Designing a minibinder for a RimJ/RimL family N-acetyltransferase

How can a small helical protein grip a surface where greasy, polar and charged groups sit side by side? This site, on a RimJ/RimL family N-acetyltransferase from Allocatelliglobosispora scoriae, mixes valines and histidines with the positive R47 and the negative E80, E84 and E144. A binder has to bury carbon while finding partners for the polar groups it takes out of water.

The target sequence is: MMTTERLELREFTYELAEQIVAGEREDTWAADYPTGGDVVVAQHVLRAQLRGEWVPYQLVLRESGTVIGGAGYHGPPNVEGTVEVGYGVAVSHQGRGYATEATRALVERAIELGAHRVVAHTDGSNAASRQVLENLGFALVRAEPQVEDGYYYMLTF

The starting binder, 84 residues long, is: SEEEERRERYLAELVDLLVEARDENETYRLLVPYSYLPYRNLEERLRRAHRRLGGTPAEERRVARRVREILEEFVYFRRSFGAR

Modelled complex:
Amino acid sequence: MMTTERLELREFTYELAEQIVAGEREDTWAADYPTGGDVVVAQHVLRAQLRGEWVPYQLVLRESGTVIGGAGYHGPPNVEGTVEVGYGVAVSHQGRGYATEATRALVERAIELGAHRVVAHTDGSNAASRQVLENLGFALVRAEPQVEDGYYYMLTF
Amino acid sequence: SEEEERRERYLAELVDLLVEARDENETYRLLVPYSYLPYRNLEERLRRAHRRLGGTPAEERRVARRVREILEEFVYFRRSFGAR
Repeated sequence: MMTTERLELREFTYELAEQIVAGEREDTWAADYPTGGDVVVAQHVLRAQLRGEWVPYQLVLRESGTVIGGAGYHGPPNVEGTVEVGYGVAVSHQGRGYATEATRALVERAIELGAHRVVAHTDGSNAASRQVLENLGFALVRAEPQVEDGYYYMLTF
Repeated sequence: SEEEERRERYLAELVDLLVEARDENETYRLLVPYSYLPYRNLEERLRRAHRRLGGTPAEERRVARRVREILEEFVYFRRSFGAR
């Protein structure tokens, strides 16, 4: 289990993914969580049969126990040691540096687990997402501004 | 280079597995660690692997379509975290 200054990163289990897909909420989740994107992530966990540490995580505020978003790995590293990360914070909790804080922990854990490189894609129009990656030292490797999710970022260890 | 040779070897291995995958779910799981790769990086390799492994043209087209559609799905899924 990973923790940060303000967050606990709680693994997406099959049970959690099934709960999210079924639309079954907990009182401790932020009112605007899960988003449609979190449902798609839950479906991916089930279809890809993700397990272990190379999974998505719920972002849980340590102070209140509130679930405010998700961040994590798309799956295990490939044979080159490349892994992809994603993140999303519910609108009600955006702008507070939570995505950066969570993603920093994921990068540090990926290094500990033996990954050689972390990659991410985002839309060129998504300035907040690009700022998260740039704050963490990711380099923009390819920019196709007219292509959906055409901004490709990489951090190599 | 050694790095380029290693990459070519693992891509060839991945492609053989994709050609031999039994269904869409197996194909999906094989592609998860390579979700960032565009289809164009696999297209010619898939064609050559089908010829080497004796696949029919219909099988070749079915596998190629499955791989392309899943990789396009991964582009869509990357927006799933709702980043702002």

All structures and binding effects here come from prediction, and none from the laboratory. Mutations always refer to the binder, and each variant is built on and compared with the current lead, initially the starting design.

1. Upon Y10L/P33R/S80E, the complex is predicted to form much more readily. Binder L10 keeps the tyrosine's contact with target V79 and E80 but loses its hydrogen bond. Binder R33 trades proline's contacts with target N78 for a backbone-to-backbone hydrogen bond with V79, possibly helped by the amide hydrogen that proline lacks. Binder E80 rests against target V40, and binder R6 gains a salt bridge to target E80. No single mutation can take the credit, and all three enter the current lead.

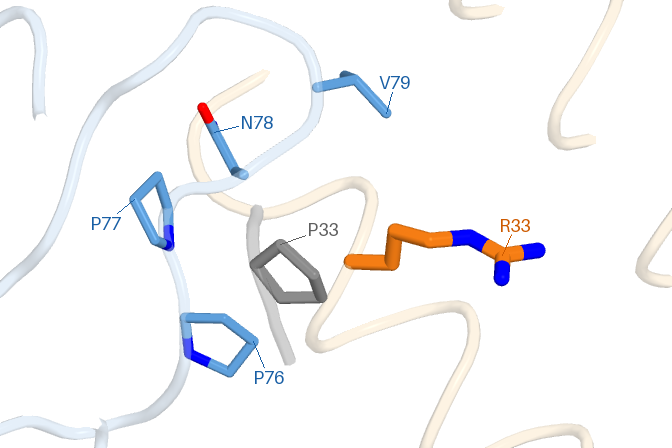
P33R beside target P76, P77, N78 and V79, with the old side chain gray, the new one orange and the target's residues blue. These views use one predicted model apiece and draw its polar contacts as dashes; the text follows the consensus of the predictions, so the two can differ.

2. Computed against the current lead, R7Y/N25D/F77L is negative for binding. Binder D25 turns a hydrogen bond with target R47 into a salt bridge, and L77 touches the same target residues as the phenylalanine did: V40, V41, H44 and H74. But Y7 gives up the arginine's salt bridge to target E80. That loss, or leucine's smaller surface, may outweigh the new charge pair. The lead stands.

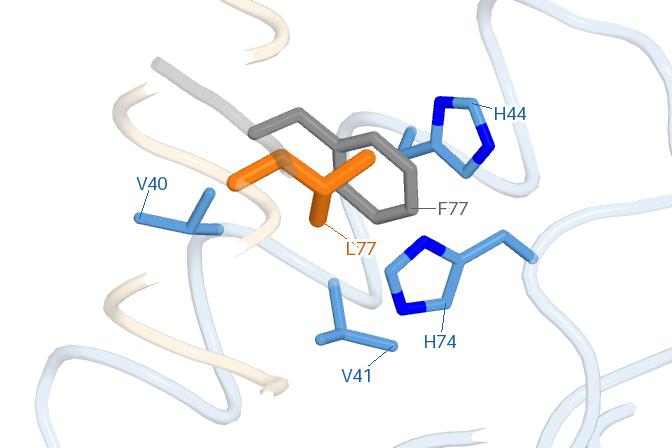
F77L among target V40, V41, H44 and H74.

3. What R6N/F81N/A83L does, basically, is cut predicted binding sharply. Binder F81 had nestled among target V41, P56, A71, G72, H74 and G86, whereas the small, polar asparagine reaches only V41 and H74. N6 loses the salt bridge to target E80. L83 touches more of the target than alanine, but the neighboring G82 loses its backbone hydrogen bond with target Y87. Emptying the phenylalanine's pocket is a likely cost, and the variant is dropped.

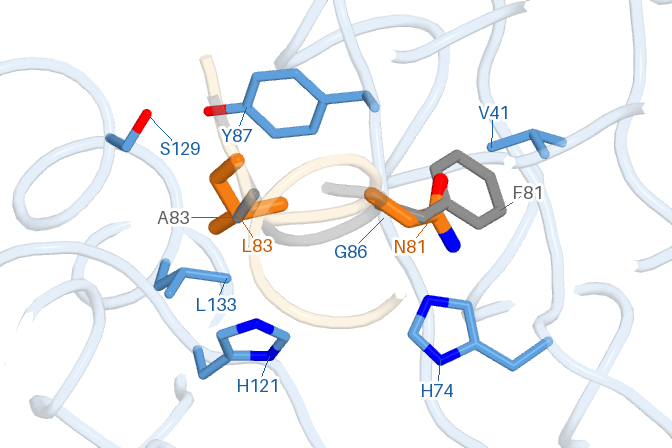
A83L and F81N with target V41, H74, G86, Y87, H121, S129 and L133.

4. R33A/Y36N/R47E strengthens predicted binding to the target. Binder A33 lies less closely against target V79 but keeps the backbone hydrogen bond. N36 gives up the ring's contacts with target T82 and V119, while its compact amide hydrogen-bonds to both E84 and Y152, which may suit this polar patch. Binder position 47 makes no lasting contact as either residue, so any contribution is probably indirect. All three mutations are carried forward.

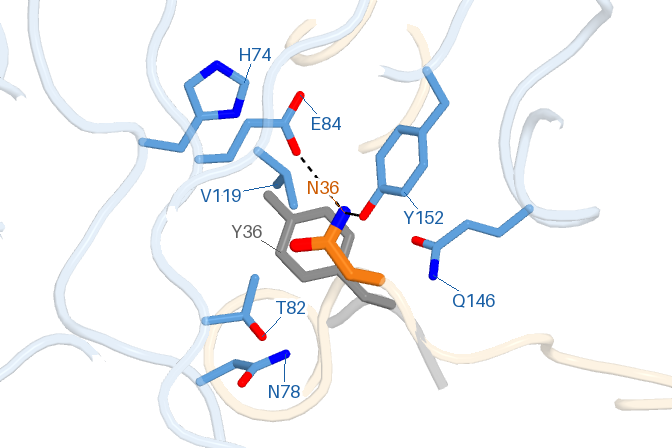
Y36N near target H74, N78, T82, E84, V119, Q146 and Y152.

5. Predicted binding under E24R/L37V/R84E is severely impaired. Binder E24 had formed a salt bridge with target R47, and arginine there sets positive against positive, a plausible penalty. Binder V37 still touches target E80 but loses a backbone hydrogen bond to Q146. At the binder's last residue, glutamate leaves the backbone pairing with target Y87 for contacts with Q94 and A128. None of this is kept.

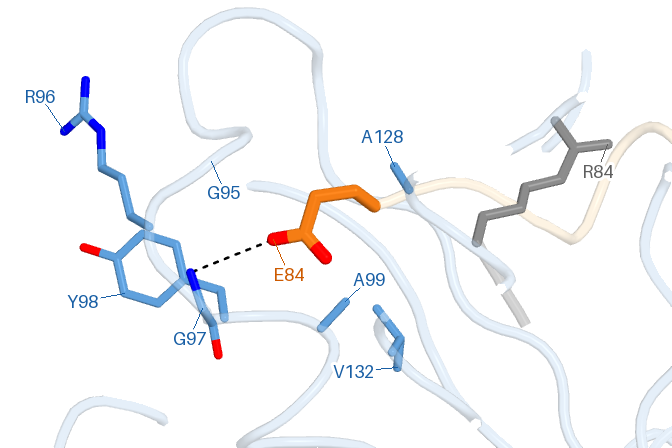
R84E, with the old binder laid onto the new pose, near target G95, R96, G97, Y98, A99, A128 and V132.

6. Upon R29Q/L37E, the modelled complex forms far less readily. Binder Q29 still meets target A48 but lacks the arginine's hydrogen bond to Q49. Binder E37 puts a negative charge beside target E80, where leucine had offered a neutral surface. Repulsion there could explain why binder R7 also loses its salt bridge to that glutamate. The lead is unchanged.

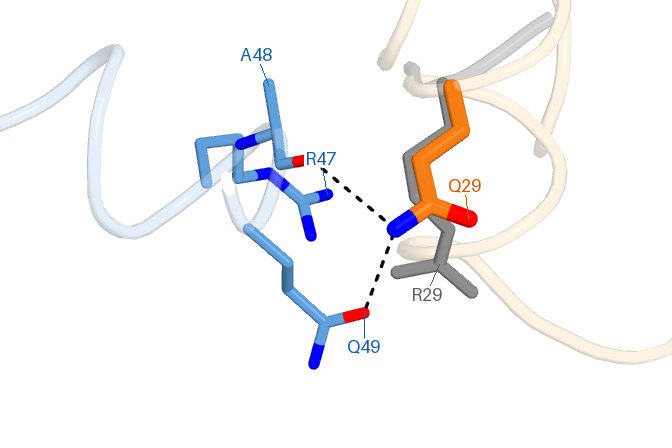
R29Q beside target R47, A48 and Q49.

7. Y34I/P38A computes as strongly negative for binding next to the current lead. Binder Y34 had leaned on target V79, and P38 had only grazed P145. The variant cannot be placed reliably on the target, so there are no new contacts to interpret. Losing an aromatic ring and a rigid proline might unsettle this turn out of the second helix, but that is conjecture. The pair is discarded.

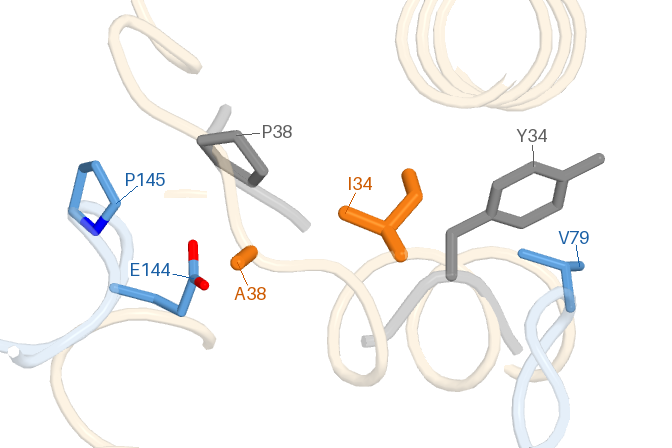
P38A and Y34I, with the variant laid onto the earlier design's pose, near target V79, E144 and P145.

8. The effect of R6M/V32D/A83Q is to reduce predicted binding. Binder M6 cannot keep the salt bridge to target E80, and D32, like the valine, only skims the surface. Binder A83 had sat against target Y87 and L133, its backbone bonding to H121, T122 and S129. Glutamine retains only a contact with T122, and binder F81 slips away from target V41 and P56. A larger side chain at 83 may disturb the tail's seating. The lead stays.

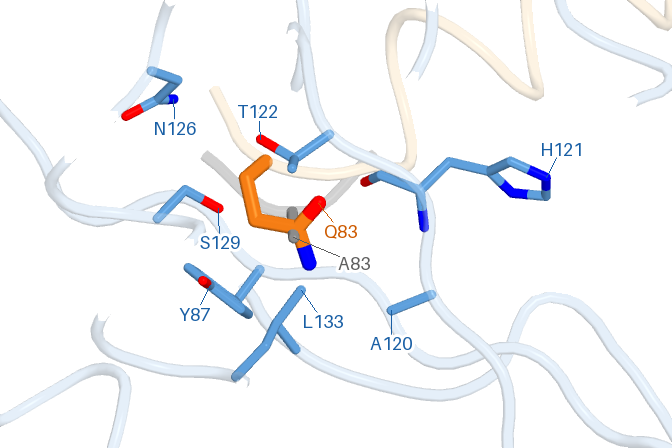
A83Q among target Y87, A120, H121, T122, N126, S129 and L133.

9. R29E/E73W greatly weakens binding to the target in the model. Binder E29 loses the arginine's hold on target A48 and merely brushes Q49. W73 spreads across target V40, Q43 and R47, but cannot replace the glutamate's salt bridge to R47, and binder N25 lets go of that arginine too. The added hydrophobic surface apparently fails to repay the lost polar bonds, and the variant is set aside.

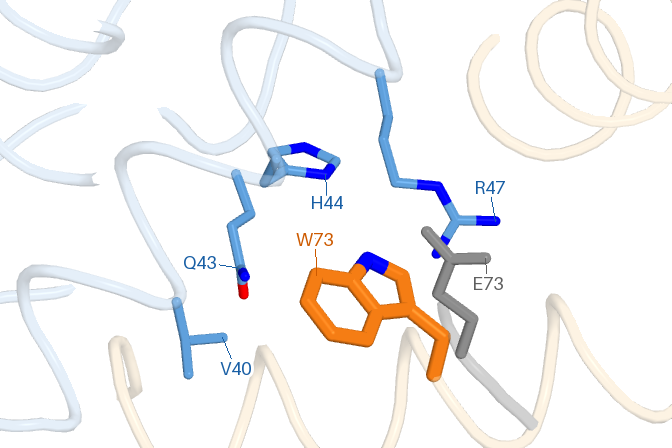
E73W against target V40, Q43, H44 and R47.

10. Under V32E/L37M/Y39V, expected binding is badly impaired. Binder E32 brings a charge near target H44, A48 and L50 without gaining a firm partner. M37 stays against target E80 but loses the backbone bond to Q146, which V39 also no longer reaches. Binder F77 and F81 lose touch with target V41 and A71 respectively, suggesting a broader loosening that cannot be pinned on one mutation. The lead holds.

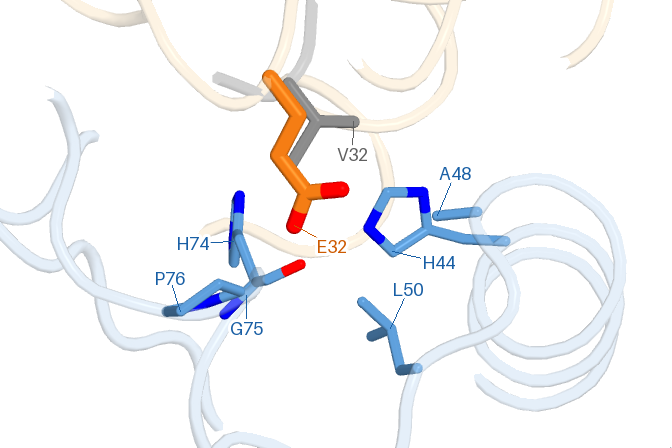
V32E near target H44, A48, L50, H74, G75 and P76.

11. With P38I/V75G, the complex is predicted to form about as readily as before. Binder P38 and V75 had made only glancing contact with target P145 and Q146, and their replacements make none that persists. Binder L37, Y39 and R78 also lose their links to target Q146. Those links therefore look dispensable, and probably do not explain the earlier setbacks by themselves. The current lead is retained.

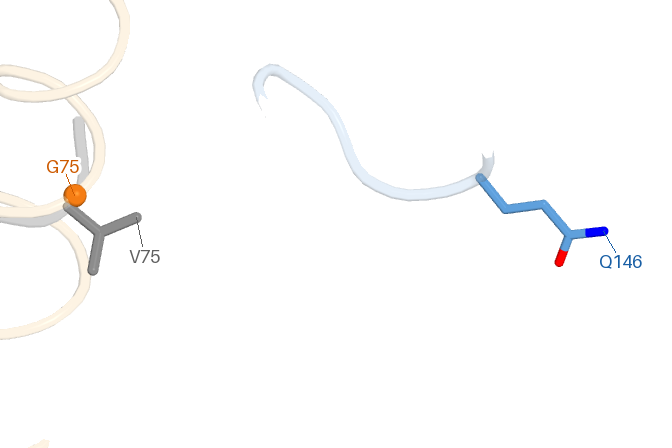
V75G beside target Q146.

12. Computed against the current lead, N36Q/T56D is essentially flat for binding. Binder Q36 keeps the hydrogen bonds to target E84 and Y152 and adds some contact with the tyrosine, so either length of amide seems to serve. Binder position 56 stays clear of the target. Binder F74 gains contact with target H44, while L37 loses contact with target E80. Neither mutation is adopted.

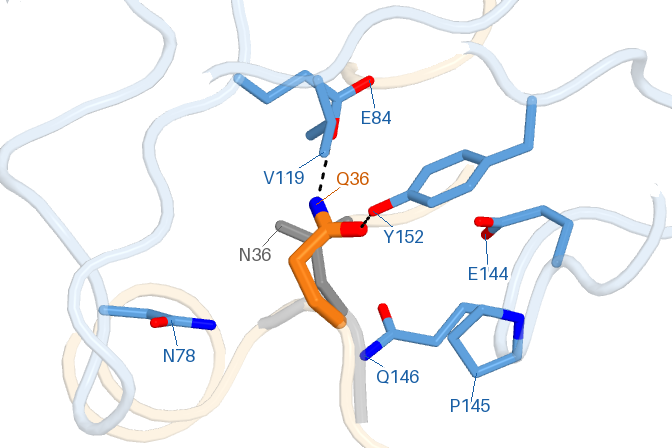
N36Q with target N78, E84, V119, E144, P145, Q146 and Y152.

13. What A33R/G82P does is boost predicted binding. Arginine returns to binder position 33 and again lies against target V79. Binder P82 preserves the glycine's backbone hydrogen bond with target Y87 and adds contact with H121. Proline may also stiffen the tail near its bound shape, although the two contributions cannot be separated. Binder F77 loses contact with target V40, but the pair joins the lead.

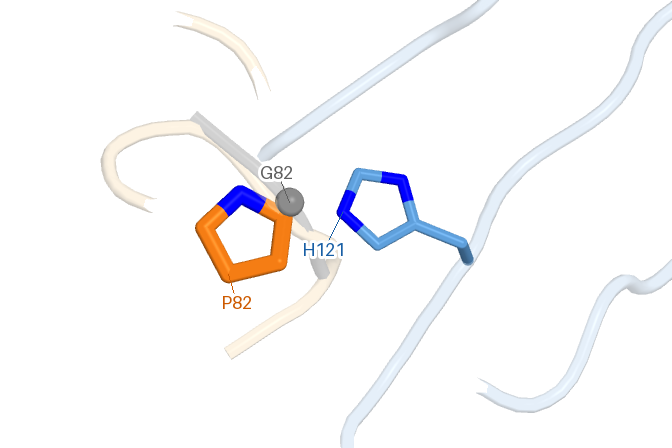
G82P beside target H121.

14. F74K/R78L markedly weakens computed binding to the target. Binder R78 had formed salt bridges with target E84 and E144 and hydrogen bonds with H121 and Q146. Leucine keeps none of these and simply rests against target H74 and H121. K74 loses the phenylalanine's light contacts, and the binder shifts position. Leaving the acidic pair without its arginine is the likeliest cause, and the variant goes no further.

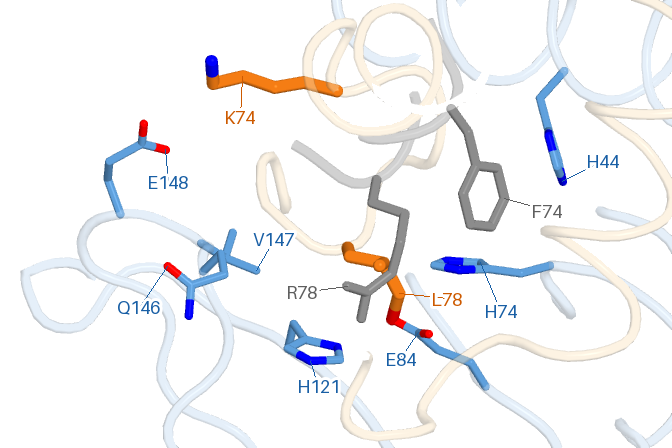
R78L and F74K with target H44, H74, E84, H121, Q146, V147 and E148.

15. Modelled binding under R29Q/F74D/R84K is heavily impaired. Binder Q29 bonds to the backbone of target R47 and A48 instead of to Q49. D74 gains a salt bridge to target R47, but binder E73 and N25 lose their bonds to it, so this looks like an exchange of partners rather than an addition. K84 loses the backbone pairing with target Y87, and the binder sits differently. The mutations are not kept.

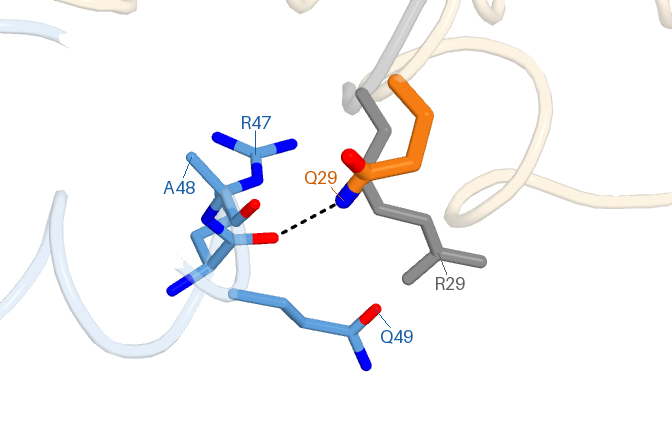
R29Q alongside target R47, A48 and Q49.

16. Upon Y39G/R79K, the predicted complex forms less readily. Binder G39 loses a faint contact with target Q146, and K79 leaves V147 to graze D149. These seem small changes, but binder N36 also loses its hydrogen bond to target E84, and R78 its salt bridge to E144. Glycine may make the loop that carries N36 too flexible. The lead remains in place.

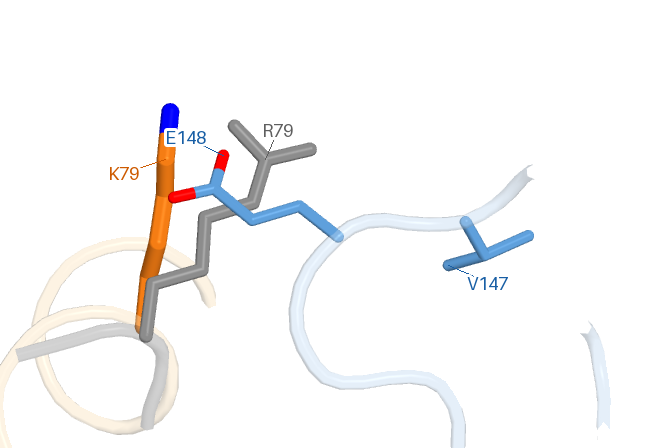
R79K near target V147 and E148.

The best design overall is variant 13, which carries Y10L/P33R/Y36N/R47E/S80E/G82P. It is predicted to bind far better than the start, with a confidently modelled interface.

Its sequence is: SEEEERRERLLAELVDLLVEARDENETYRLLVRYSNLPYRNLEERLERAHRRLGGTPAEERRVARRVREILEEFVYFRREFPAR

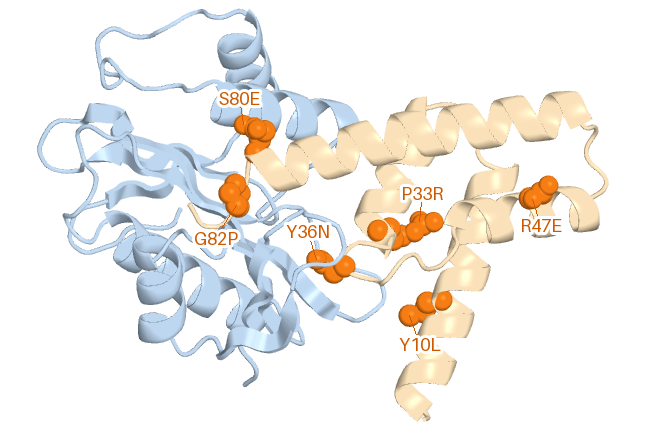
The whole final complex, with the target pale blue, the binder pale orange and side chains that differ from the start shown as orange spheres.

So what does this target want? Every variant combines mutations, so the preferences at single positions are inferences. The predictions favor a binder tail with aromatic F81 in the pocket around target V41, P56 and A71, proline at 82 against target H121, and small A83, with the tail's backbone bonding to target Y87 and H121. Just before the tail, they favor F77 against target V41, H44 and H74.

They also favor matched charges: binder R78 for target E84 and E144, binder R6 and R7 for target E80, and binder E24 and E73, supported by N25, for target R47. Binder R29 suits target A48 and Q49, and an amide at binder position 36 suits target E84. Binder L10, R33 and Y34 cover target V79, with position 33 supplying a backbone hydrogen bond.

The predictions argue against placing like charges beside target R47 or E80, trading salt bridges for hydrophobic bulk, putting a small polar residue at binder position 81, or adding a large side chain at 83. Variants that replace binder R29, V32, L37, Y39, F74 or R84 all fare worse in the model, so those residues are best kept, while binder positions 56 and 75 appear to leave room for change.